The target is an HTH araC/xylS-type domain-containing protein from Streptomyces, and the chain used here may be one domain of it. Proteins of this family typically regulate transcription by binding DNA through helix-turn-helix motifs.

Target sequence: MARPGGQSQFSARLTAKRADDSAVRRVMDAVTGDPAADHDLGSLARSAGLSTRHLGRLFRSRLGMTPGQYVEAVRTEAAQVLLEGSGHSIEEVARLAGFGSSETLRRVFQHRLGIAPTTYRARFRSTVTAPSPS

The site is mostly helical. One part offers Tyr70, Ala73, Val74 and Val81, with the acidic residues Glu77 and Glu84 among them. Another holds Arg112, Leu113, Ile115, Tyr120 and Arg123, and beyond it lie Phe124, Thr127, Val128 and a loop running from Ala130 to Pro133. The site therefore mixes greasy patches with charges of both signs.

The binder is a nanobody, numbered sequentially along its chain.

Starting binder sequence: QVQLQESGGGLVQAGGSLRLSCAASGRTSSINRVGWFRQAPGKEREFVAAILLLTGITNYADSVKGRFTISRDNAKNTVYLQMNSLKPEDTAVYYCAAQANGRDGGRFAYWGQGTQVTVSS

Predicted structure:
């Protein structure tokens, strides 16, 4: 016979922490799952049910970066994968990864990786297929 | 500035499993990607698997897809290669390698010394 009563209680602080952790995870998953979608700060905050200030603070405390920096980093990684594993043109890679244009992709690659996307693709393929230089 | 050390190699029977580890030390905050490569005697070094450390997105050579799994533990600065259903043709020295932001332009610039994996029939 099941007895009613005796309920678990959550402190307001524990409940708030779980909600914040879930919001950050939802934003991270949304960005990773579709890097090319619009991920401006307002859109990410709305999807998380948070103010932009609160989302920014959570991202800095959890990830050490802003939501915008996270989006750019994810798009950069998506472009690396596309460059490594496909024959897509640089313009197509930029679109698929969410940079909008090949010029933006080139600029971000130069800033983050120090090379052009075409050079990145060539270096990766050379590394995979050639003997290692000593 | 970044040192990589592989471990976990050894002798195993065909069909068996091994887990390799790649521990990174030094200026590890700049590392954005870790990969595994392998080289059998008399053969060219070949790509096995890689993982992007921020998102966890992985890439595998066709010859190992479905049998090998790469994963990371960013808190420990360690990347793992779980190798299942091993075959004699997987016998090689396995190297981990790392790419860093803004230093060597997307190159795998840092390499470990290698760990031997031998799969007997």
């Amino acid at each position: 016979m099941a007895r009613p009563g005796g309920q678990s209680q959550f402190s307001a602080r524990l409940t708030a922490k779980r909600a914040d952790d879930s919001a950050v995870r939802r934003v991270m998953d949304a960005v990773t799952g579709d890097p090319a979608a619009d991920h401006d700060l307002g859109s990410l905050a709305r999807s998380a049910g948070l103010s932009t200030r609160h989302l920014g603070r959570l991202f800095r405390s959890r990830l050490g970066m802003t939501p915008g920096q996270y989006v750019e980093a994810v798009r950069t990684e998506a472009a690396q994968v596309l460059l490594e594993g496909s024959g897509h043109s640089i313009e197509e890679v930029a679109r698929l990864a969410g940079f909008g244009s090949s010029e933006t992709l080139r600029r971000v690659f130069q800033h983050r990786l120090g090379i052009a996307p075409t050079t990145y693709r060539a270096r990766f393929r050379s590394t995979v297929t050639a003997p290692s230089p000593s | 500035q970044v040192q990589l050390q592989e471990s976990g190699g050894g002798l195993v029977q065909a069909g068996g499993s091994l887990r390799l580890s790649c521990a990174a030390s030094g200026r590890t905050s700049s590392i954005n990607r870790v990969g595994w490569f392998r080289q059998a005697p008399g053969k060219e070094r070949e790509f096995v698997a890689a993982i992007l450390l921020l998102t966890g997105i992985t890439n595998y050579a066709d010859s190992v897809k479905g049998r090998f799994t790469i994963s990371r533990d960013n808190a420990k600065n360690t990347v793992y290669l779980q190798m299942n259903s091993l075959k004699p043709e997987d016998t090689a020295v396995y190297y981990c390698a790392a790419q860093a932001n803004g230093r060597d332009g997307g190159r795998f610039a840092y390499w470990g010394q290698g760990t031997q994996v031998t799969v007997s029939s």

In the starting model, binder Arg33 in CDR1 forms a salt bridge with target Glu84. In CDR2, Leu52, Leu54 and Thr55 gather around Glu77, and Ile57 packs against Val81. In CDR3, Gly102 and Gly105 make backbone hydrogen bonds to Arg112 and Arg123, while Phe108 rests on Phe124 and Thr127. Structures and outcomes alike are computed, not measured: "binding" here means a model's prediction, and whether any of these designs binds in reality is unknown.

The first candidate carries three CDR3 substitutions: Gly102 to Ala, Gly105 to Ala and Phe108 to Val. It is predicted to bind worse, so the starting design remains the template. Ala102 loses the backbone hydrogen bond to Arg112. Ala105 keeps its own to Arg123 and adds packing on Leu113, Ile115 and Tyr120. Val108 still touches Thr127 but no longer packs on Phe124, perhaps because it is smaller and not aromatic. The substitutions come together, so none can be singled out.

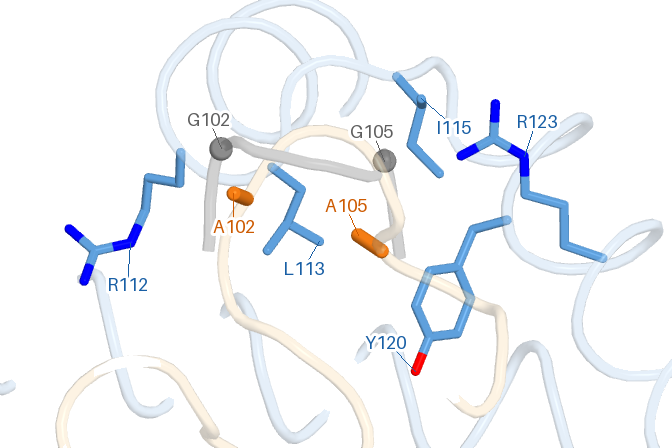
Gly105 to Ala and Gly102 to Ala, near target Arg112, Leu113, Ile115, Tyr120 and Arg123; old side chains are gray, new ones orange and target residues blue. The close-ups each come from a single predicted structure, whose polar contacts are dashed; the discussion ignores those that don't recur across predictions.

The next candidate combines Leu52 to Ile, Asn101 to Gly and Phe108 to Val. It is predicted to bind much worse, and the template stands. In the template, Leu52 packs on Glu77, Asn101 lies near Arg112 and Leu113, and Phe108 covers Phe124. The model finds no dependable placement for the new version, so its contacts cannot be read. The loss of Phe108's aromatic ring may contribute again, but this is only an inference.

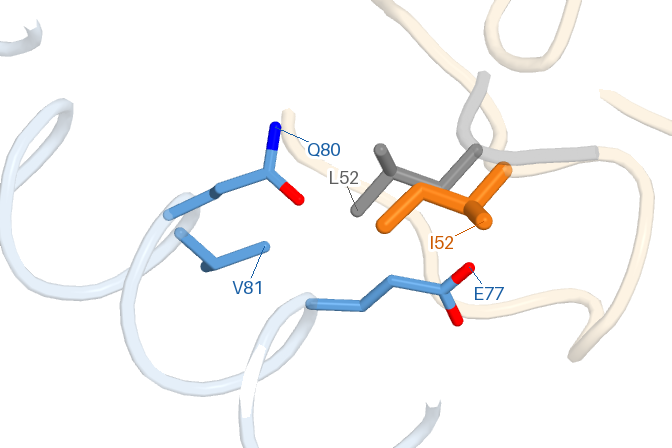
Leu52 to Ile, beside target Glu77, Gln80 and Val81.

Two CDR3 substitutions follow: Gly105 to Ser and Arg107 to Ala. Together they are predicted to bind worse, and neither is kept. Arg107 is a curious residue, because it sits close to target Arg123, a like charge, yet also packs against it. Alanine removes the charge and most of the side chain at once. The new pose is too uncertain to show what replaces that packing or what Ser105 does.

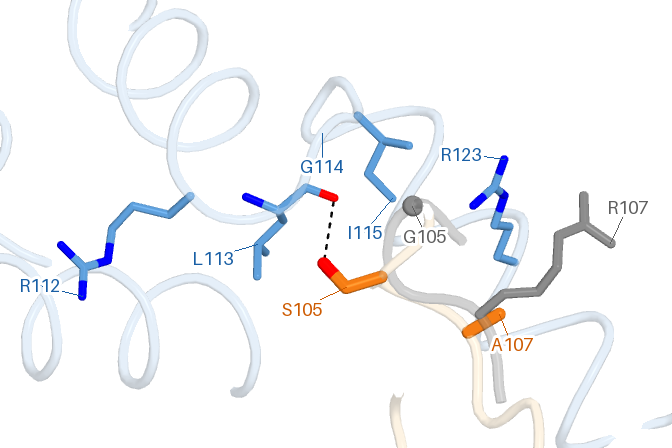
Gly105 to Ser and Arg107 to Ala, near target Arg112, Leu113, Gly114, Ile115 and Arg123.

Thr55 to Glu now joins Asn101 to Asp. The pair is predicted to bind much worse, leaving the template unchanged. Thr55 is small and neutral; it packs on Thr32, Val74 and Glu77 and hydrogen-bonds to Glu77. Glutamate is bulkier and brings a negative charge towards a negative residue, a likely handicap, although the pose is not reliable enough to confirm it.

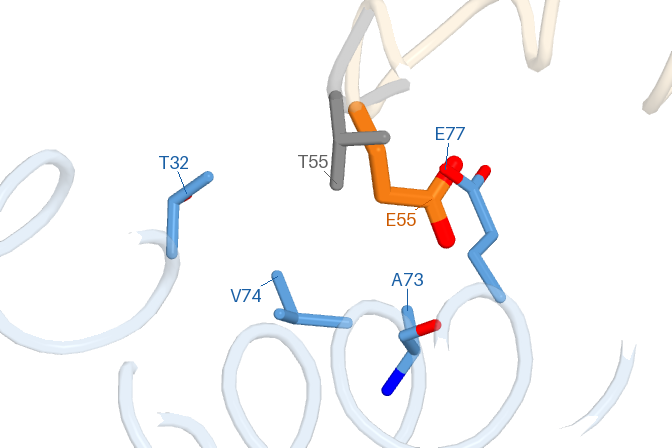
Thr55 to Glu, laid onto the template's pose, with target Thr32, Ala73, Val74 and Glu77.

Another candidate has Leu52 to Lys and Gly106 to Tyr. Its predicted binding is much worse, and the template holds. Lysine might seem attractive beside Glu77, but any gain in charge comes with the loss of leucine's purely greasy side chain. Gly106 has only slight contact with Ile115 and Tyr120, and tyrosine puts a large ring there. Without a trustworthy pose, the two effects cannot be separated.

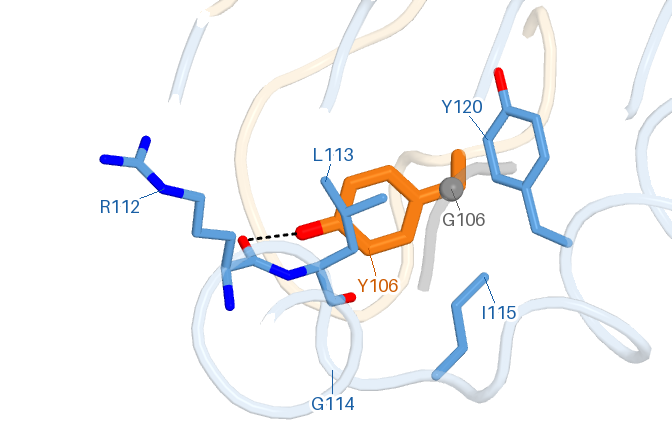
Gly106 to Tyr, near target Arg112, Leu113, Gly114, Ile115 and Tyr120.

Leu52 to Lys appears again, this time with Gly102 to Asp and Gly105 to Trp. This candidate too is predicted to bind much worse, and the template is retained. Both glycines reach the target through their backbones, to Arg112 and Arg123. Tryptophan is far bulkier than glycine and may crowd this stretch, but the modelled complex is too unsettled to show it.

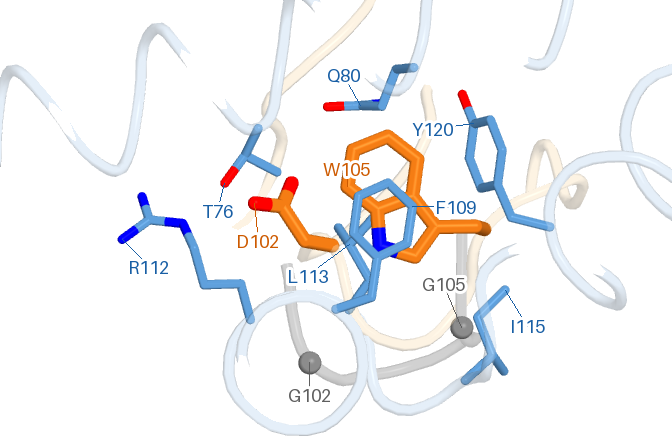
Gly105 to Trp and Gly102 to Asp, laid onto the template's pose, near target Arg112, Leu113, Ile115 and Tyr120.

Back in CDR2, the substitutions are Thr55 to Arg and Ile57 to Val. The result is predicted to bind much worse, and the template does not change. Arginine carries the charge opposite to Glu77's, so repulsion from that residue cannot be the explanation here. What arginine shares with the earlier glutamate is a longer, charged side chain in place of a compact neutral one, which may suit this spot poorly. No contacts can be assigned with confidence.

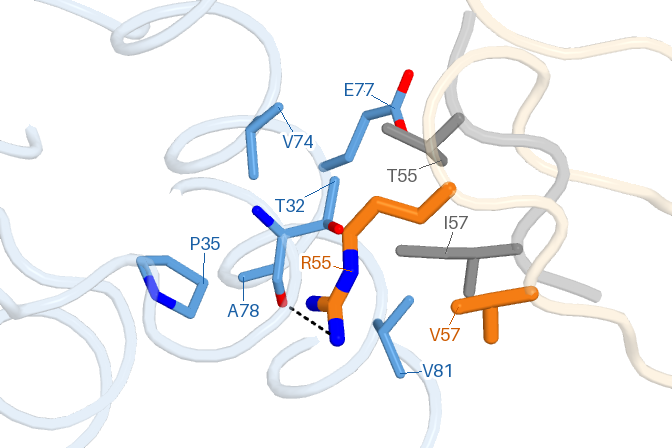
Thr55 to Arg and Ile57 to Val, near target Thr32, Pro35, Val74, Glu77, Ala78 and Val81.

The following candidate brings Arg33 to Met, Leu53 to Tyr and Gly105 to Ile. It is predicted to bind better and becomes the new template, with all three substitutions carried forward. Met33 gives up the salt bridge to Glu84 and has only light contact there, so the improvement comes despite that loss. Ile105 packs on Leu113 and Ile115, greasy against greasy, while its backbone keeps the hydrogen bond to Arg123. Tyr53, like Leu53 before it, is only near Glu77. The whole pose also shifts, with Leu52 now reaching Gln80 and Arg45 hydrogen-bonding to the backbone of Thr127, so the gain has no single owner.

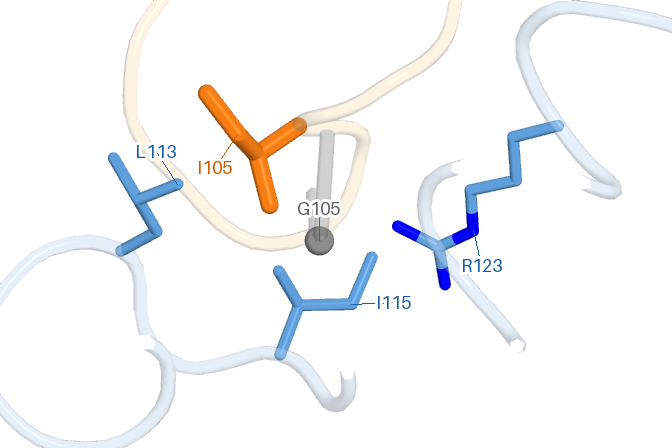
Gly105 to Ile, beside target Leu113, Ile115 and Arg123.

On this new template, Tyr53 returns to Leu, Arg103 becomes Tyr and Arg107 becomes Ala. The candidate is predicted to bind much worse, and Tyr53, Arg103 and Arg107 stay. Arg103 makes a backbone hydrogen bond to Arg123, and Arg107 packs on that same residue. Alanine is too short to replace Arg107's packing, a plausible part of the loss, but no firm pose supports a fuller account.

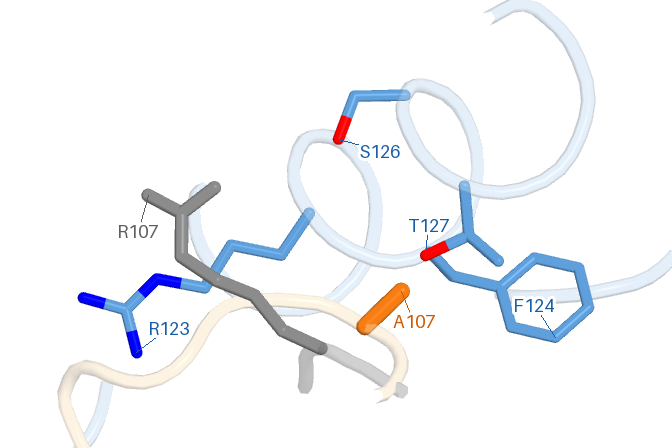
Arg107 to Ala, laid onto the template's pose, near target Arg123, Phe124, Ser126 and Thr127.

Next come Leu52 to Phe and Gly56 to Ser. The pair is predicted to bind better and is adopted into the template. Phe52 packs on Glu77 and Gln80, the same residues as Leu52, and its larger aromatic surface may cover them more fully. Ser56 makes no lasting contact with the target. Nearby, Leu54 gains Met65 but loses Ala73 and its backbone hydrogen bond to Glu77, so the contacts explain the gain only in part.

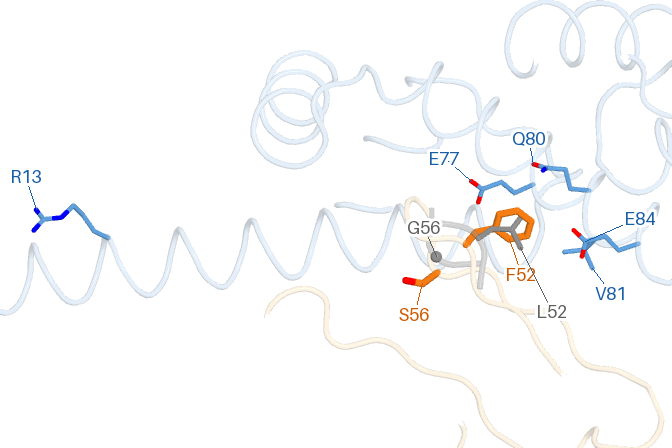
Leu52 to Phe and Gly56 to Ser, near target Arg13, Glu77, Gln80, Val81 and Glu84.

Met33 now goes back to Arg, and Ile105 becomes Ser. This candidate is predicted to bind better, and both substitutions enter the template. Arg33 regains its salt bridge with Glu84 and adds a hydrogen bond to Tyr120; opposite charges make this an understandable gain. Ser105 gives up isoleucine's packing and its backbone hydrogen bond to Arg123, but its side chain hydrogen-bonds to the backbone of Leu113. Which of the two matters more is not resolved.

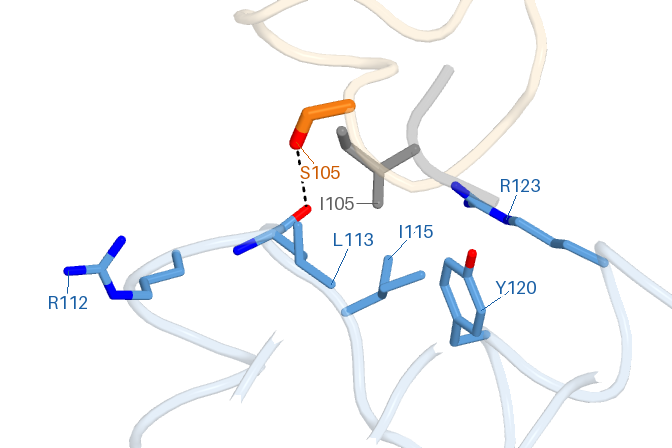
Ile105 to Ser, near target Arg112, Leu113, Ile115, Tyr120 and Arg123.

Phe52 to Arg is then paired with Leu54 to Gln. The outcome is predicted to be much worse binding, and the template keeps both original residues. Phe52 packs on Glu77 and Gln80, and Leu54 on Met65 and Tyr70. Both replacements put polar side chains where greasy ones made contact, a probable cost even with Glu77 close to the new arginine. The pose itself is unreliable.

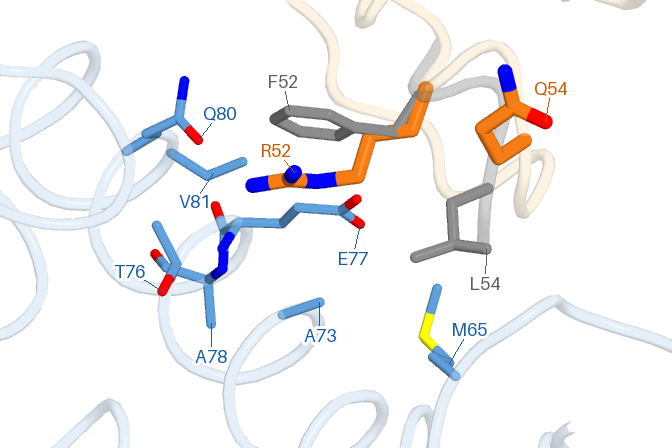
Leu54 to Gln and Phe52 to Arg, laid onto the template's pose, near target Met65, Ala73, Glu77, Gln80 and Val81.

Phe52 to Leu, Asn59 to Asp and Ser105 to Thr make up another candidate. It is predicted to bind much worse, and none of the three is kept. Here the contacts are readable. Leu52 retains Glu77 but loses Gln80. Thr105 keeps the hydrogen bond to the backbone of Leu113 and even adds packing on Ile115. Asn59 had packed on Val81 and hydrogen-bonded to Glu84, while Asp59 holds neither contact, which fits a negative charge placed near another. The pose shifts as well, so Asp59 is a suspect rather than a proven cause.

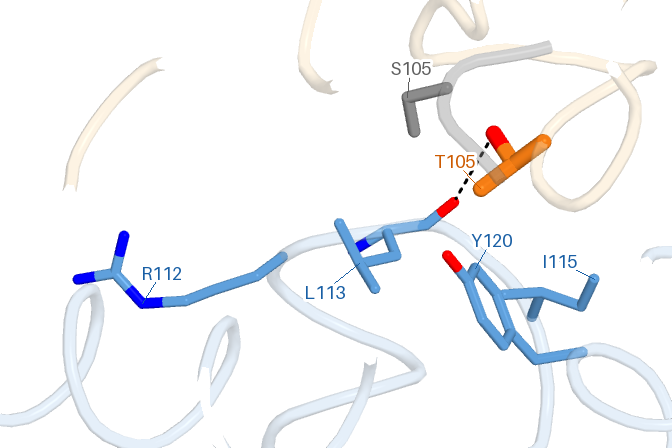
Ser105 to Thr, near target Arg112, Leu113, Ile115 and Tyr120.

Phe52 to Leu recurs, now with Leu54 to Ala and Arg107 to Tyr. The trio is predicted to bind much worse, and the template persists. Alanine offers much less greasy surface than Leu54 for Met65 and Tyr70. Tyr107 removes the like charge near Arg123, yet no benefit appears in this combination. The new arrangement is not defined well enough to say more.

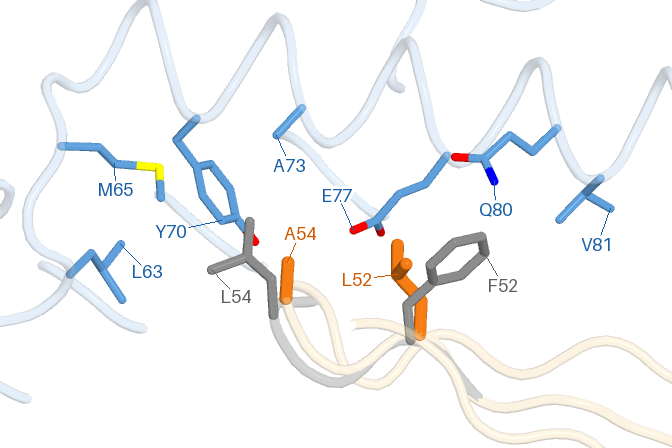
Leu54 to Ala and Phe52 to Leu, laid onto the template's pose, near target Met65, Tyr70, Ala73, Glu77 and Gln80.

Leu54 to Ser, Gln99 to Ser and Phe108 to Leu are combined next. This candidate is predicted to bind much worse and is set aside. Ser54 exchanges packing on Met65 and Tyr70 for a hydrogen bond to Glu77, apparently a poor trade at a greasy contact. Ser99 is shorter than glutamine and loses the hydrogen bond to Tyr120. Leu108 still packs on Phe124, so its contact alone does not explain the drop.

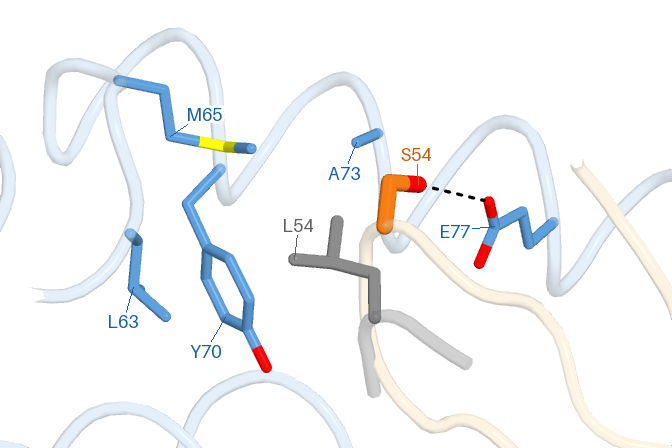
Leu54 to Ser, near target Leu63, Met65, Tyr70, Ala73 and Glu77.

The best design overall is therefore the template formed when Arg33 was restored and Ser105 introduced. It differs from the start by Phe52, Tyr53, Ser56 and Ser105, and is predicted to bind much better than the starting design.

Final binder sequence: QVQLQESGGGLVQAGGSLRLSCAASGRTSSINRVGWFRQAPGKEREFVAAIFYLTSITNYADSVKGRFTISRDNAKNTVYLQMNSLKPEDTAVYYCAAQANGRDSGRFAYWGQGTQVTVSS

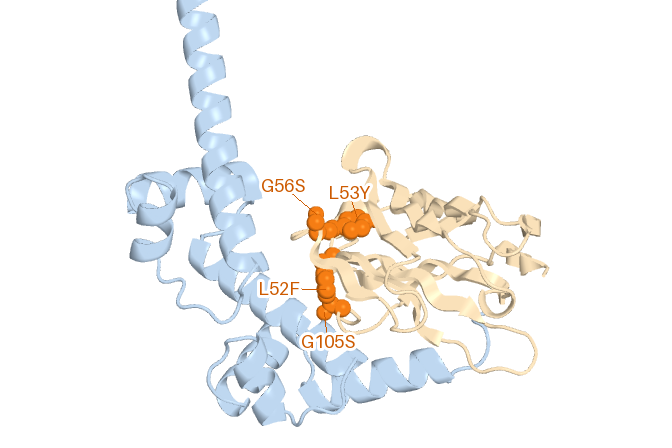
The whole final complex, with the target in pale blue, the binder in pale orange and the side chains that differ from the start as orange spheres.

What does this target want from a binder? Since substitutions always arrived in groups, these lessons are what the predictions favor, not isolated effects. In CDR2, they favor a large greasy residue at position 52, ideally Phe, over Glu77 and Gln80; Ile, Lys and Arg appear only in losing groups. Position 54 favors Leu against Met65 and Tyr70, since Ala, Ser and Gln all accompany losses. Position 55 favors the small, neutral Thr beside Glu77, not a long side chain of either charge. Asn59 suits Glu84 better than Asp appears to.

In CDR1, Arg33 is a sensible partner for Glu84, though a Met33 design also improved on its template. In CDR3, position 105 is tolerant but not indifferent: Gly, Ile and Ser each served in a template, while Ala, Trp and Thr appear only in losing groups. Ser also lost once, alongside Arg107 to Ala. Arg107 is worth keeping despite its like-charged neighbor Arg123, as is Gln99 for Tyr120. Phe108 is the safest choice against Phe124, since Val and Leu come only with losses. Above all, avoid trading greasy contacts for polar ones around Glu77 merely because an acidic residue is near.